# Fitting a minibinder to ribosomal protein uS8

The target is uS8, a protein of the bacterial small ribosomal subunit: MPNLFQGNGFPGSNTGSKKSKLVIIMYINLLTKIKNAQMGKKENIKAVFSKIDEAIVKILSANNYIDGFEKKGRGVKRILDVKLKYIDGKGAINGMKFISKPSRRIYVGYEKIKPVKRGYGMSVVSTPKGVLTNKEAKKEKVGGEMLFEIW

The starting design is a 69-residue minibinder: EENYGGLFSRKEAEERVKLIAEFYPPKMRERIIRYYRRMAKKKGAEAILEFQDYLIRMAMKELEKEEAQ

This is the structural model for those sequences.
């Protein structure tokens, strides 16, 4: 079967590799949508559902970056409906920085996890124990892939 | 409009579309990129993000079908 496998220099991607790149793009798009809607003073945004995106919005809600979320719809039409949070008319999110990108994945041991903005923000890490904040990952003594920082 | 709260530039948007397009058949990749470029000249960030969501949704749907085999 020469069409699927060409030896050295072969397509290095398999289904798992492609899926992980798409997952990164999904949460990057989710976070970008949230920030854009916040700049436009919108109340809500709707995003494609995924398990990692749901985990991310749970963390954002628990840390007061958004006012909550709902999972709506069924099957492939499932969405996340995210309620944006404003404090004195200003969005609760001041900034974000993507750490891992589809082109470059960044992994960190728990010992090397640093505070964000001197402790005023947080980072989000994908670990074997789930998607955790920097504080949670240090407490659980697990490292993982650094997804993004937010403040 | 070129930067999106510092998180999303036109260059970054095109790179994302190219990465998503790698999941599509080679014949479709250039069509996807051409459509994105025309849209990006005329539309703002919201339309760009919705187009990327659409492409991602279709790619994930196909991936889920393959895993269920």
């Amino acid at each position: 079967m020469p069409n699927l496998f060409q030896g050295n220099g072969f397509p290095g991607s398999n289904t798992g590799s492609k899926k992980s790149k798409l997952v990164i793009i999904m949460y990057i798009n989710l976070l970008t949508k949230i920030k854009n809607a916040q700049m436009g003073k919108k109340e809500n945004i709707k995003a494609v559902f995924s398990k990692i995106d749901e985990a991310i919005v749970k963390i954002l809600s628990a840390n007061n970056y958004i006012d909550g979320f709902e999972k709506k719809g069924r099957g492939v039409k499932r969405i996340l409906d995210v309620k944006l949070k404003y404090i004195d008319g200003k969005g609760a999110i001041n900034g974000m920085k993507f750490i891992s990108k589809p082109s470059r994945r960044i992994y960190v041991g728990y010992e090397k996890i640093k505070p964000v903005k001197r402790g005023y923000g947080m980072s989000v890490v994908s670990t074997p124990k789930g998607v955790l904040t920097n504080k949670e990952a240090k407490k659980e003594k697990v490292g993982g892939e650094m997804l993004f920082e937010i403040w | 409009e070129e930067n999106y709260g510092g998180l999303f530039s036109r260059k970054e948007a095109e790179e994302r579309v190219k990465l998503i397009a790698e999941f599509y058949p080679p014949k479709m990749r250039e069509r996807i990129i051409r459509y994105y470029r025309r849209m990006a000249k005329k539309k703002g960030a919201e339309a760009i993000l919705e187009f990327q969501d659409y492409l991602i949704r279709m790619a994930m749907k196909e991936l889920e079908k393959e895993e269920a085999q």

The site follows a helical stretch of the target from T15 to M39, where lysines mingle with greasy side chains such as L22, I25 and M26. Nearby strands and loops add K42, V48, F98 and P102. The binder meets this surface with its N-terminal loop and its first and third helices.

All structures and binding effects here are computed rather than measured, and they could be mistaken. Each variant mutates the best design so far and is compared with it.

## The rim and the third helix

We begin with Y to S at position 4, E to A at position 46 and E to W at position 66. The binder's Y4 grazes target T32 and N36, its E46 forms a salt bridge with target K42, and its E66 brushes target T15. Set against the starting design, this variant's predicted affinity comes out behind. W66 settles on target G12 and T15, but S4 and A46 make no lasting contact. The new packing probably cannot repay the lost charge pair and loop contacts.

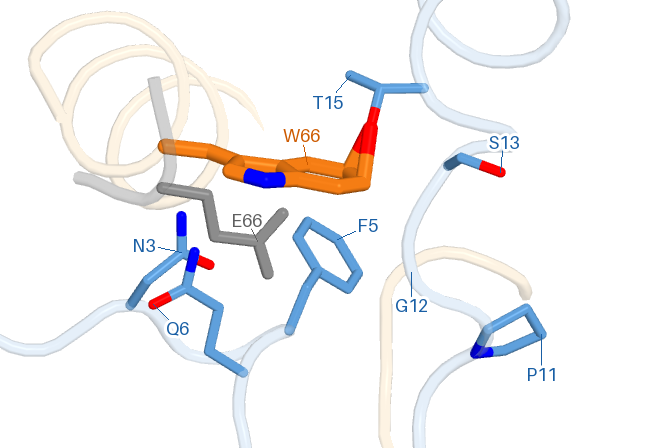
E to W at position 66 near target G12 and T15, with the old side chain gray, the new one orange and target residues blue. The close-ups each come from a single predicted structure, whose polar contacts are dashed; a bond that most other predictions lack is treated as absent in the text.

Next come L to A at position 63, where the leucine rests on target T15 and K19, and E to K at position 66, beside target T15. Should these be adopted, the target is predicted to be held about equally tightly. A63 loses contact and K66 only skims target S13, which suggests that this end of the helix bears little load. The starting design stays.

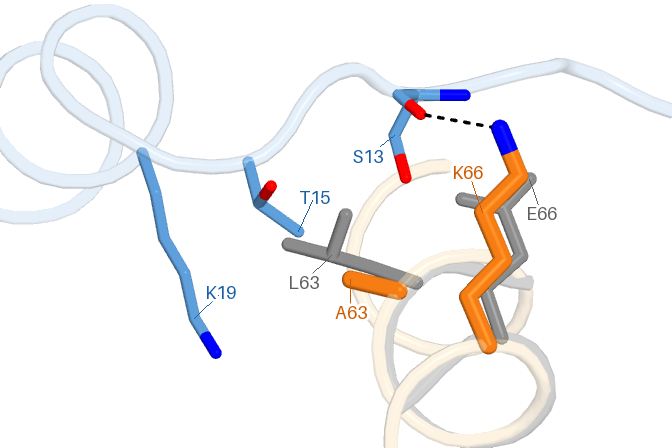
E to K at position 66 and L to A at position 63, with target S13, T15 and K19.

Another variant combines F to L at position 8, L to Q at position 49 and D to Y at position 53. The binder's F8 and L49 both lie against target T32. L49 also touches target K33, while D53 pairs with that lysine's charge and contacts target V48. The change is predicted to hurt binding badly. No reliable pose emerges, so there are no new contacts to read. Stripping packing and a salt bridge from the same patch may be too much.

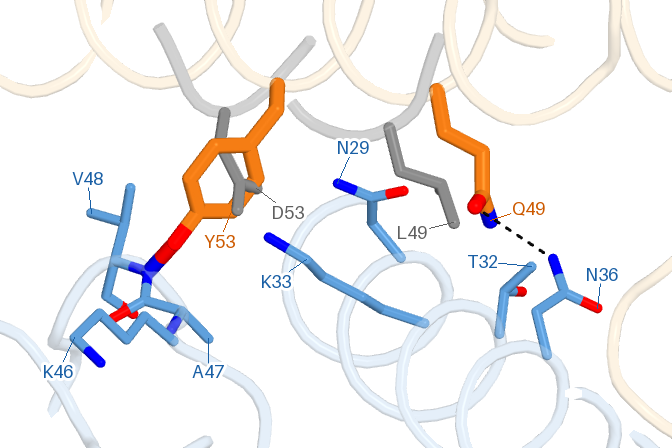
D to Y at position 53 and L to Q at position 49, with target T32, K33 and V48.

## The N-terminal loop and its neighbors

Consider L to I at position 7, where the leucine lies against target K35, M96 and F98. Relative to the best design so far, predicted affinity is raised. The binder shifts, placing I7 against target T32, K35, N36 and M39, while its R57 leaves target V48. Isoleucine is just as greasy but branches nearer the backbone, a shape that may fit the target helix better. I7 is carried forward.

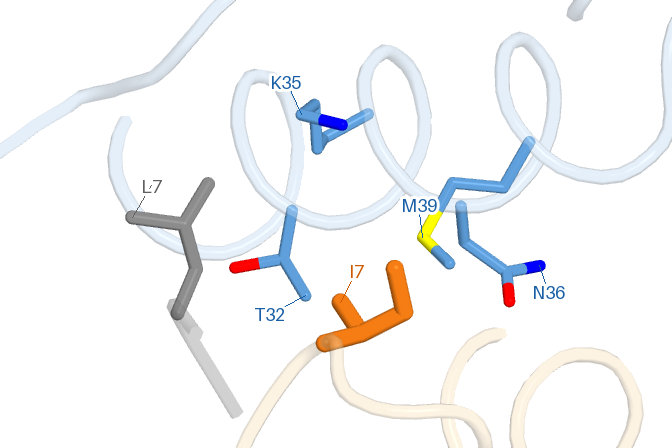
L to I at position 7 near target T32, K35, N36 and M39, with the old binder overlaid on the new pose.

Now take F to Y at position 8, I to L at position 56 and A to S at position 59. The binder's F8 sits on target T32, its I56 nestles among target L22, I25, M26 and N29, and its A59 grazes target L22. The expectation is that these mutations weaken binding greatly. The binder finds no convincing placement. Added hydroxyls or a reshaped side chain could upset a snug nonpolar fit, but no single mutation can be blamed.

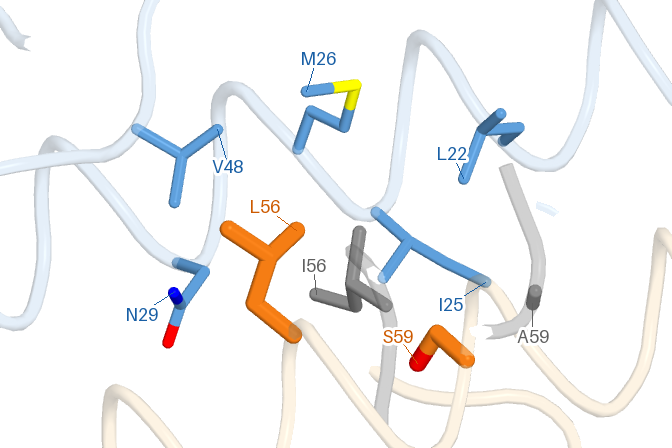
I to L at position 56 and A to S at position 59, with target L22, I25, M26 and N29.

The next mutations are D to N at position 53, L to A at position 63 and E to D at position 67. The binder's D53 bridges to target K33 and touches V48, while its L63 and E67 meet target K19 through packing and charge respectively. This variant's computed affinity comes out far behind. In a shifted pose, D67 keeps its salt bridge, A63 loses contact, and N53 hydrogen bonds to target N29 without pairing with K33. Since A63 was tolerated in an earlier variant, the missing charge at 53 is the likelier culprit.

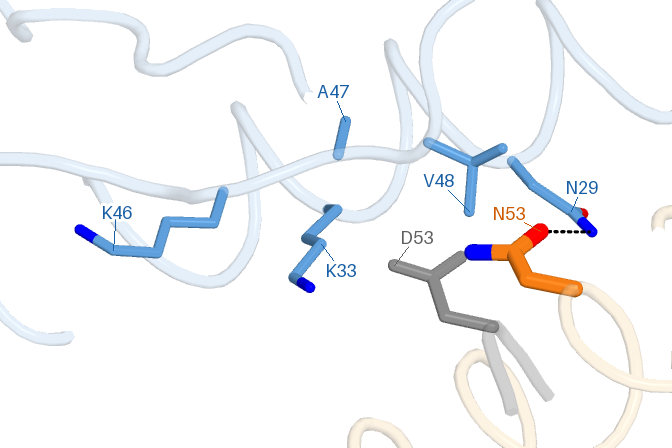
D to N at position 53, with target N29, K33 and V48.

Then come Y to F at position 4, which currently has no stable contact, and I to L at position 20, which rests on target I25. With these adopted, the target is expected to be held more tightly. The pose adjusts: F4 reaches target M39, L20 stays on I25, and the binder's E12 pairs with target K101. Losing the hydroxyl may let the ring settle against methionine, though the leucine could share the credit. Both mutations are kept.

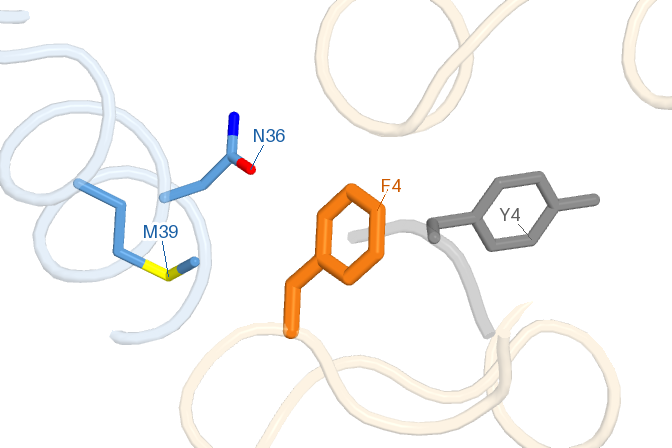
Y to F at position 4 near target N36 and M39, with the old binder overlaid on the new pose.

## Around target N29 and K33

Here we have F to L at position 8, D to L at position 53 and R to K at position 57. The binder's F8 contacts target T32, its D53 engages target N29, K33 and V48, and its R57 hydrogen bonds to the backbone of target V76. The change is modelled to hurt binding severely, and it yields no dependable pose. Leucine cannot replace aspartate's polar bonds, and the smaller side chain at 8 may add to the damage.

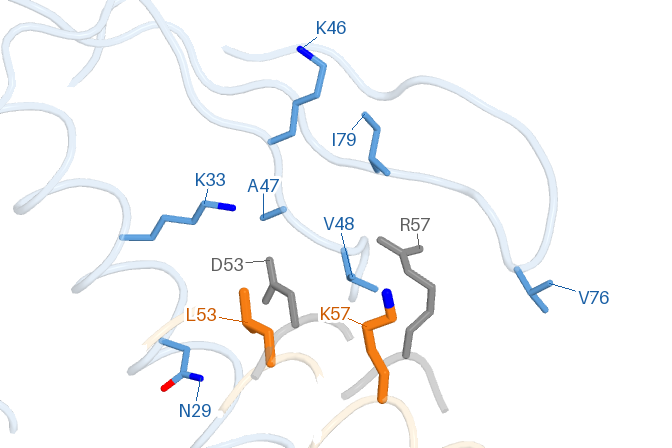
D to L at position 53 and R to K at position 57, with target N29, K33, V48 and V76.

Consider F to L at position 4, E to N at position 46 and L to Q at position 49. The binder's F4 touches target M39 and its E46 pairs with target K42. Its L49 covers target T32 and K33 and makes a backbone hydrogen bond to N29. Predicted affinity is sharply lowered. L4 and N46 lose contact, Q49 keeps only K33, and the shifted binder gives up the salt bridge from its E50 to that lysine. Several supports seem to go at once.

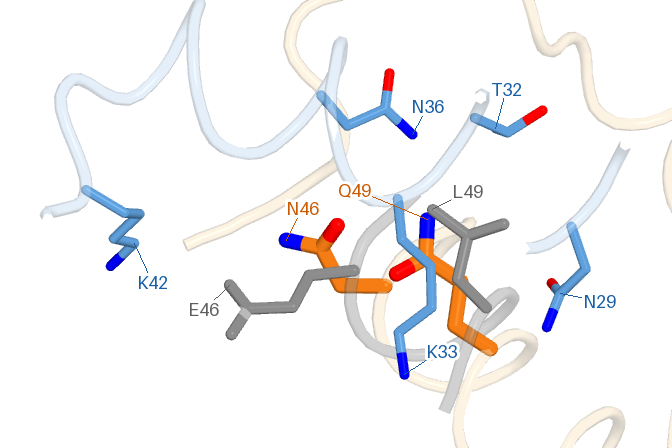
L to Q at position 49 and E to N at position 46, with target T32, K33 and K42.

## The first helix and the surrounding positions

This variant has R to K at position 16, L to H at position 19 and E to K at position 64. The binder's R16 lies along target I25 and I28, its L19 touches target I25 and P102, and its E64 skims target V76. The forecast is that binding weakens greatly. The binder docks differently, with K16 over at target M39 and neither H19 nor K64 in steady contact. The original pair at 16 and 19 probably helps seat the first helix on a nonpolar patch.

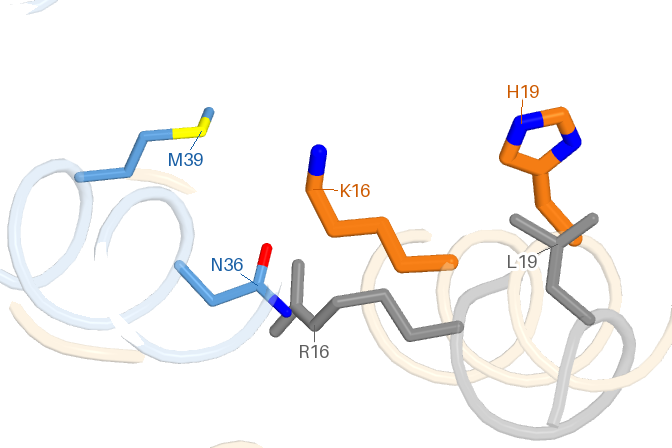
R to K at position 16 and L to H at position 19, with target N36 and M39 and the old binder overlaid on the new pose.

Y to L at position 24 alters a loop residue with no lasting hold on the target. Set against the best design so far, its predicted affinity comes out about even. L24 makes no steady contact either, which may explain the indifference, and the mutation is left aside.

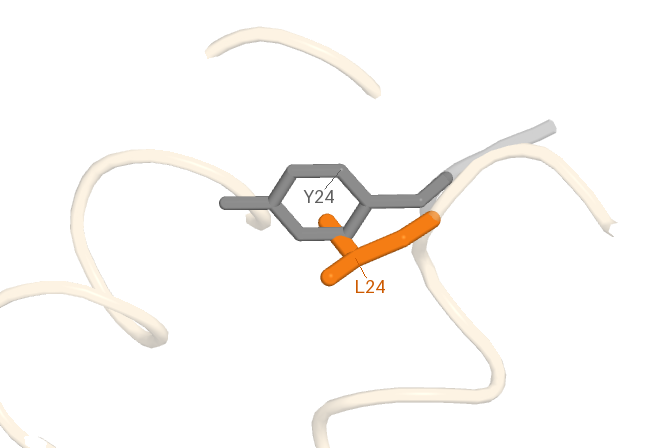
Y to L at position 24, with no target residue near enough to draw.

Next are F to Y at position 4, which rests on target M39, and M to E at position 60, which rests on target M26 and V48. Should these be adopted, the target is predicted to be held far more weakly. The pose moves, Y4 loses M39, and E60 retains only M26. Both mutations put polar groups against greasy partners, where shedding water is likely to be costly.

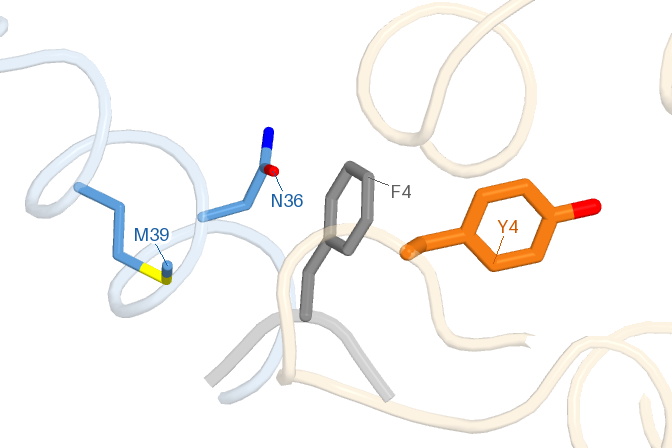
F to Y at position 4, with target N36 and M39.

Another variant brings together Y to L at position 24, Y to G at position 36 and Q to M at position 52. Neither tyrosine holds the target, and the binder's Q52 only brushes target N29. The combined change is predicted to help binding. M52 packs against N29, while L24 and G36 stay out of contact. Elsewhere, the binder's F23 gains target K21 and its R16 hydrogen bonds to target T32, though its E12 loses K101.

Because L24 was neutral alone, methionine's flexible, nonpolar chain is a plausible source of the gain. An indirect effect of G36 cannot be excluded. All three mutations are carried forward.

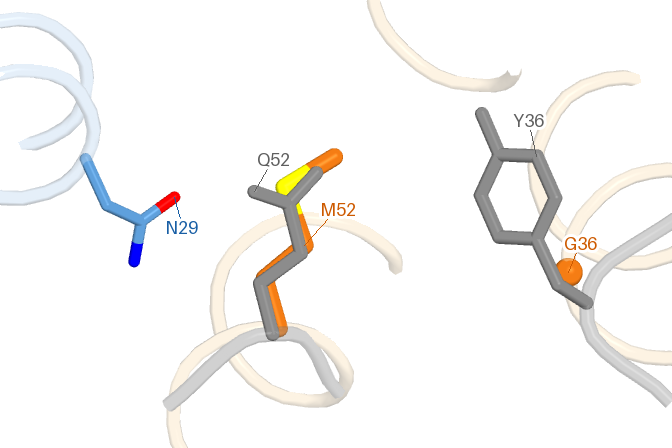
Q to M at position 52 and Y to G at position 36, with target N29.

## Along the target's lysines

Consider L to I at position 49 with D to A at position 53. The binder's L49 covers target T32, K33 and N36, D53 contacts V48 and bridges to K33, and both hydrogen bond to target N29. Predicted affinity is lowered. I49 preserves the packing, but both hydrogen bonds and the salt bridge disappear, and A53 hardly reaches N29 or V48. Packing alone seems insufficient on this polar patch.

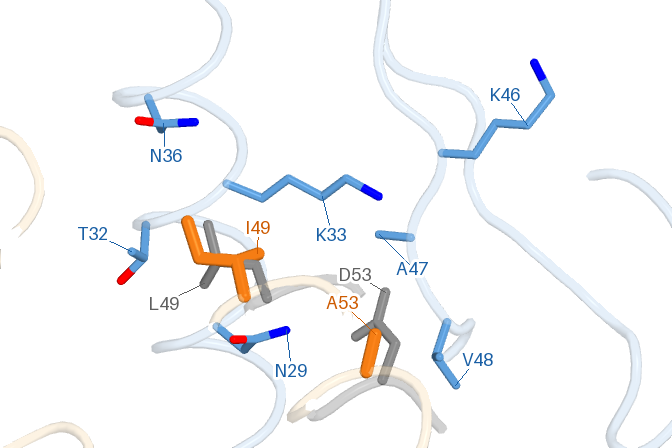
L to I at position 49 and D to A at position 53, with target N29, T32, K33 and N36.

F to D at position 23 replaces a ring that lies across target K18, K21, L22 and I25. The expectation is that this weakens binding greatly. D23 only grazes K18 and L22, and new salt bridges from the binder's E22 and E67 to target K21 and K19 do not compensate. Lysines have long hydrocarbon stems, and here those stems and their greasy neighbors apparently suit a ring better than an opposite charge.

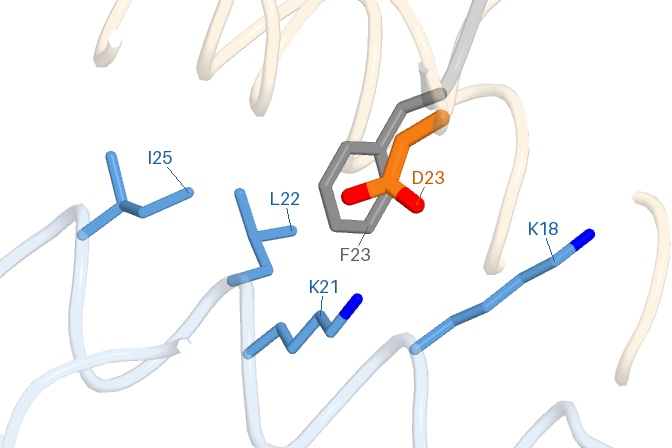
F to D at position 23, with target K18, K21, L22 and I25.

E to K at position 50 and D to N at position 53 replace two acids that both pair with target K33. D53 also touches target N29 and V48. This variant's computed affinity comes out behind the best design so far. K50 makes no stable contact, and N53 keeps only V48. The likely cost is leaving K33 without either acidic partner.

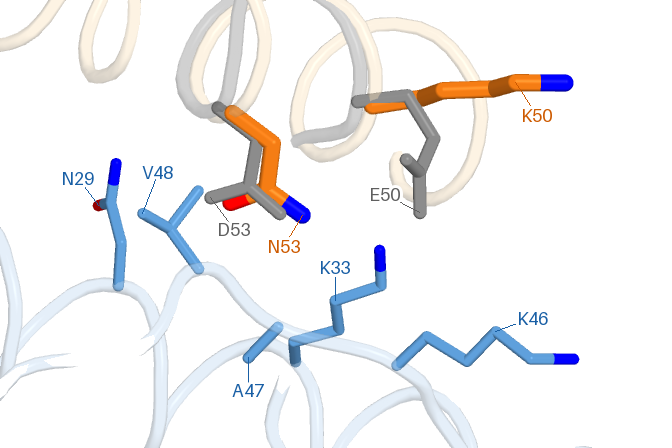
D to N at position 53 and E to K at position 50, with target N29, K33 and V48.

## What this target wants

The best design overall carries F4, I7, L20, L24, G36 and M52. It is predicted to bind far better than the start, with a confidently modelled interface: EENFGGIFSRKEAEERVKLLAEFLPPKMRERIIRYGRRMAKKKGAEAILEFMDYLIRMAMKELEKEEAQ

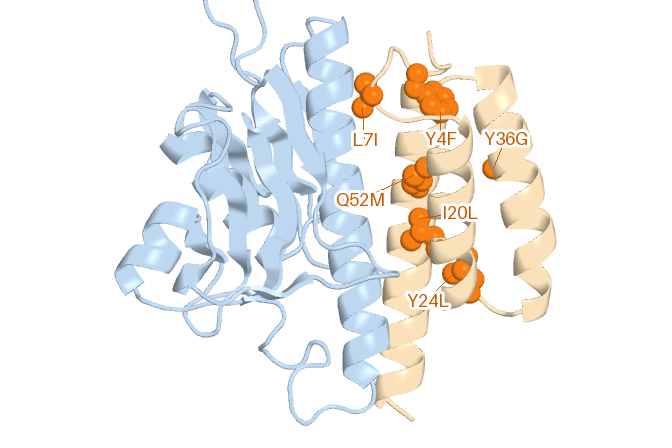
The final complex, with the target pale blue, the binder pale orange and side chains that differ from the start as orange spheres.

The predictions favor nonpolar packing along the target helix. The clearest evidence is for the binder's F23, across target K18, K21, L22 and I25, and for isoleucine over leucine at position 7, near target K35. Mutations made in groups also support keeping the binder's F8 and L49 on target T32, M52 on N29, I56 and M60 on M26, and L19 and L20 by P102 and I25. Phenylalanine looks preferable at position 4, although its contact with target M39 is not a firm feature of the final model.

Charge is favored at particular spots: the binder's D53 and E50 beside target K33, and probably its E46 beside target K42. The binder's R16 and R57, which hydrogen bond to target T32 and the V76 backbone, also look worth keeping. Every variant replacing D53 or F8 is predicted to bind worse, though each carries other mutations. Positions 24, 63 and 66 appear more forgiving.

The predictions argue against removing the acids around target K33, putting polar side chains on the greasy patches, or trading a well-packed ring for an acid just because lysines are nearby.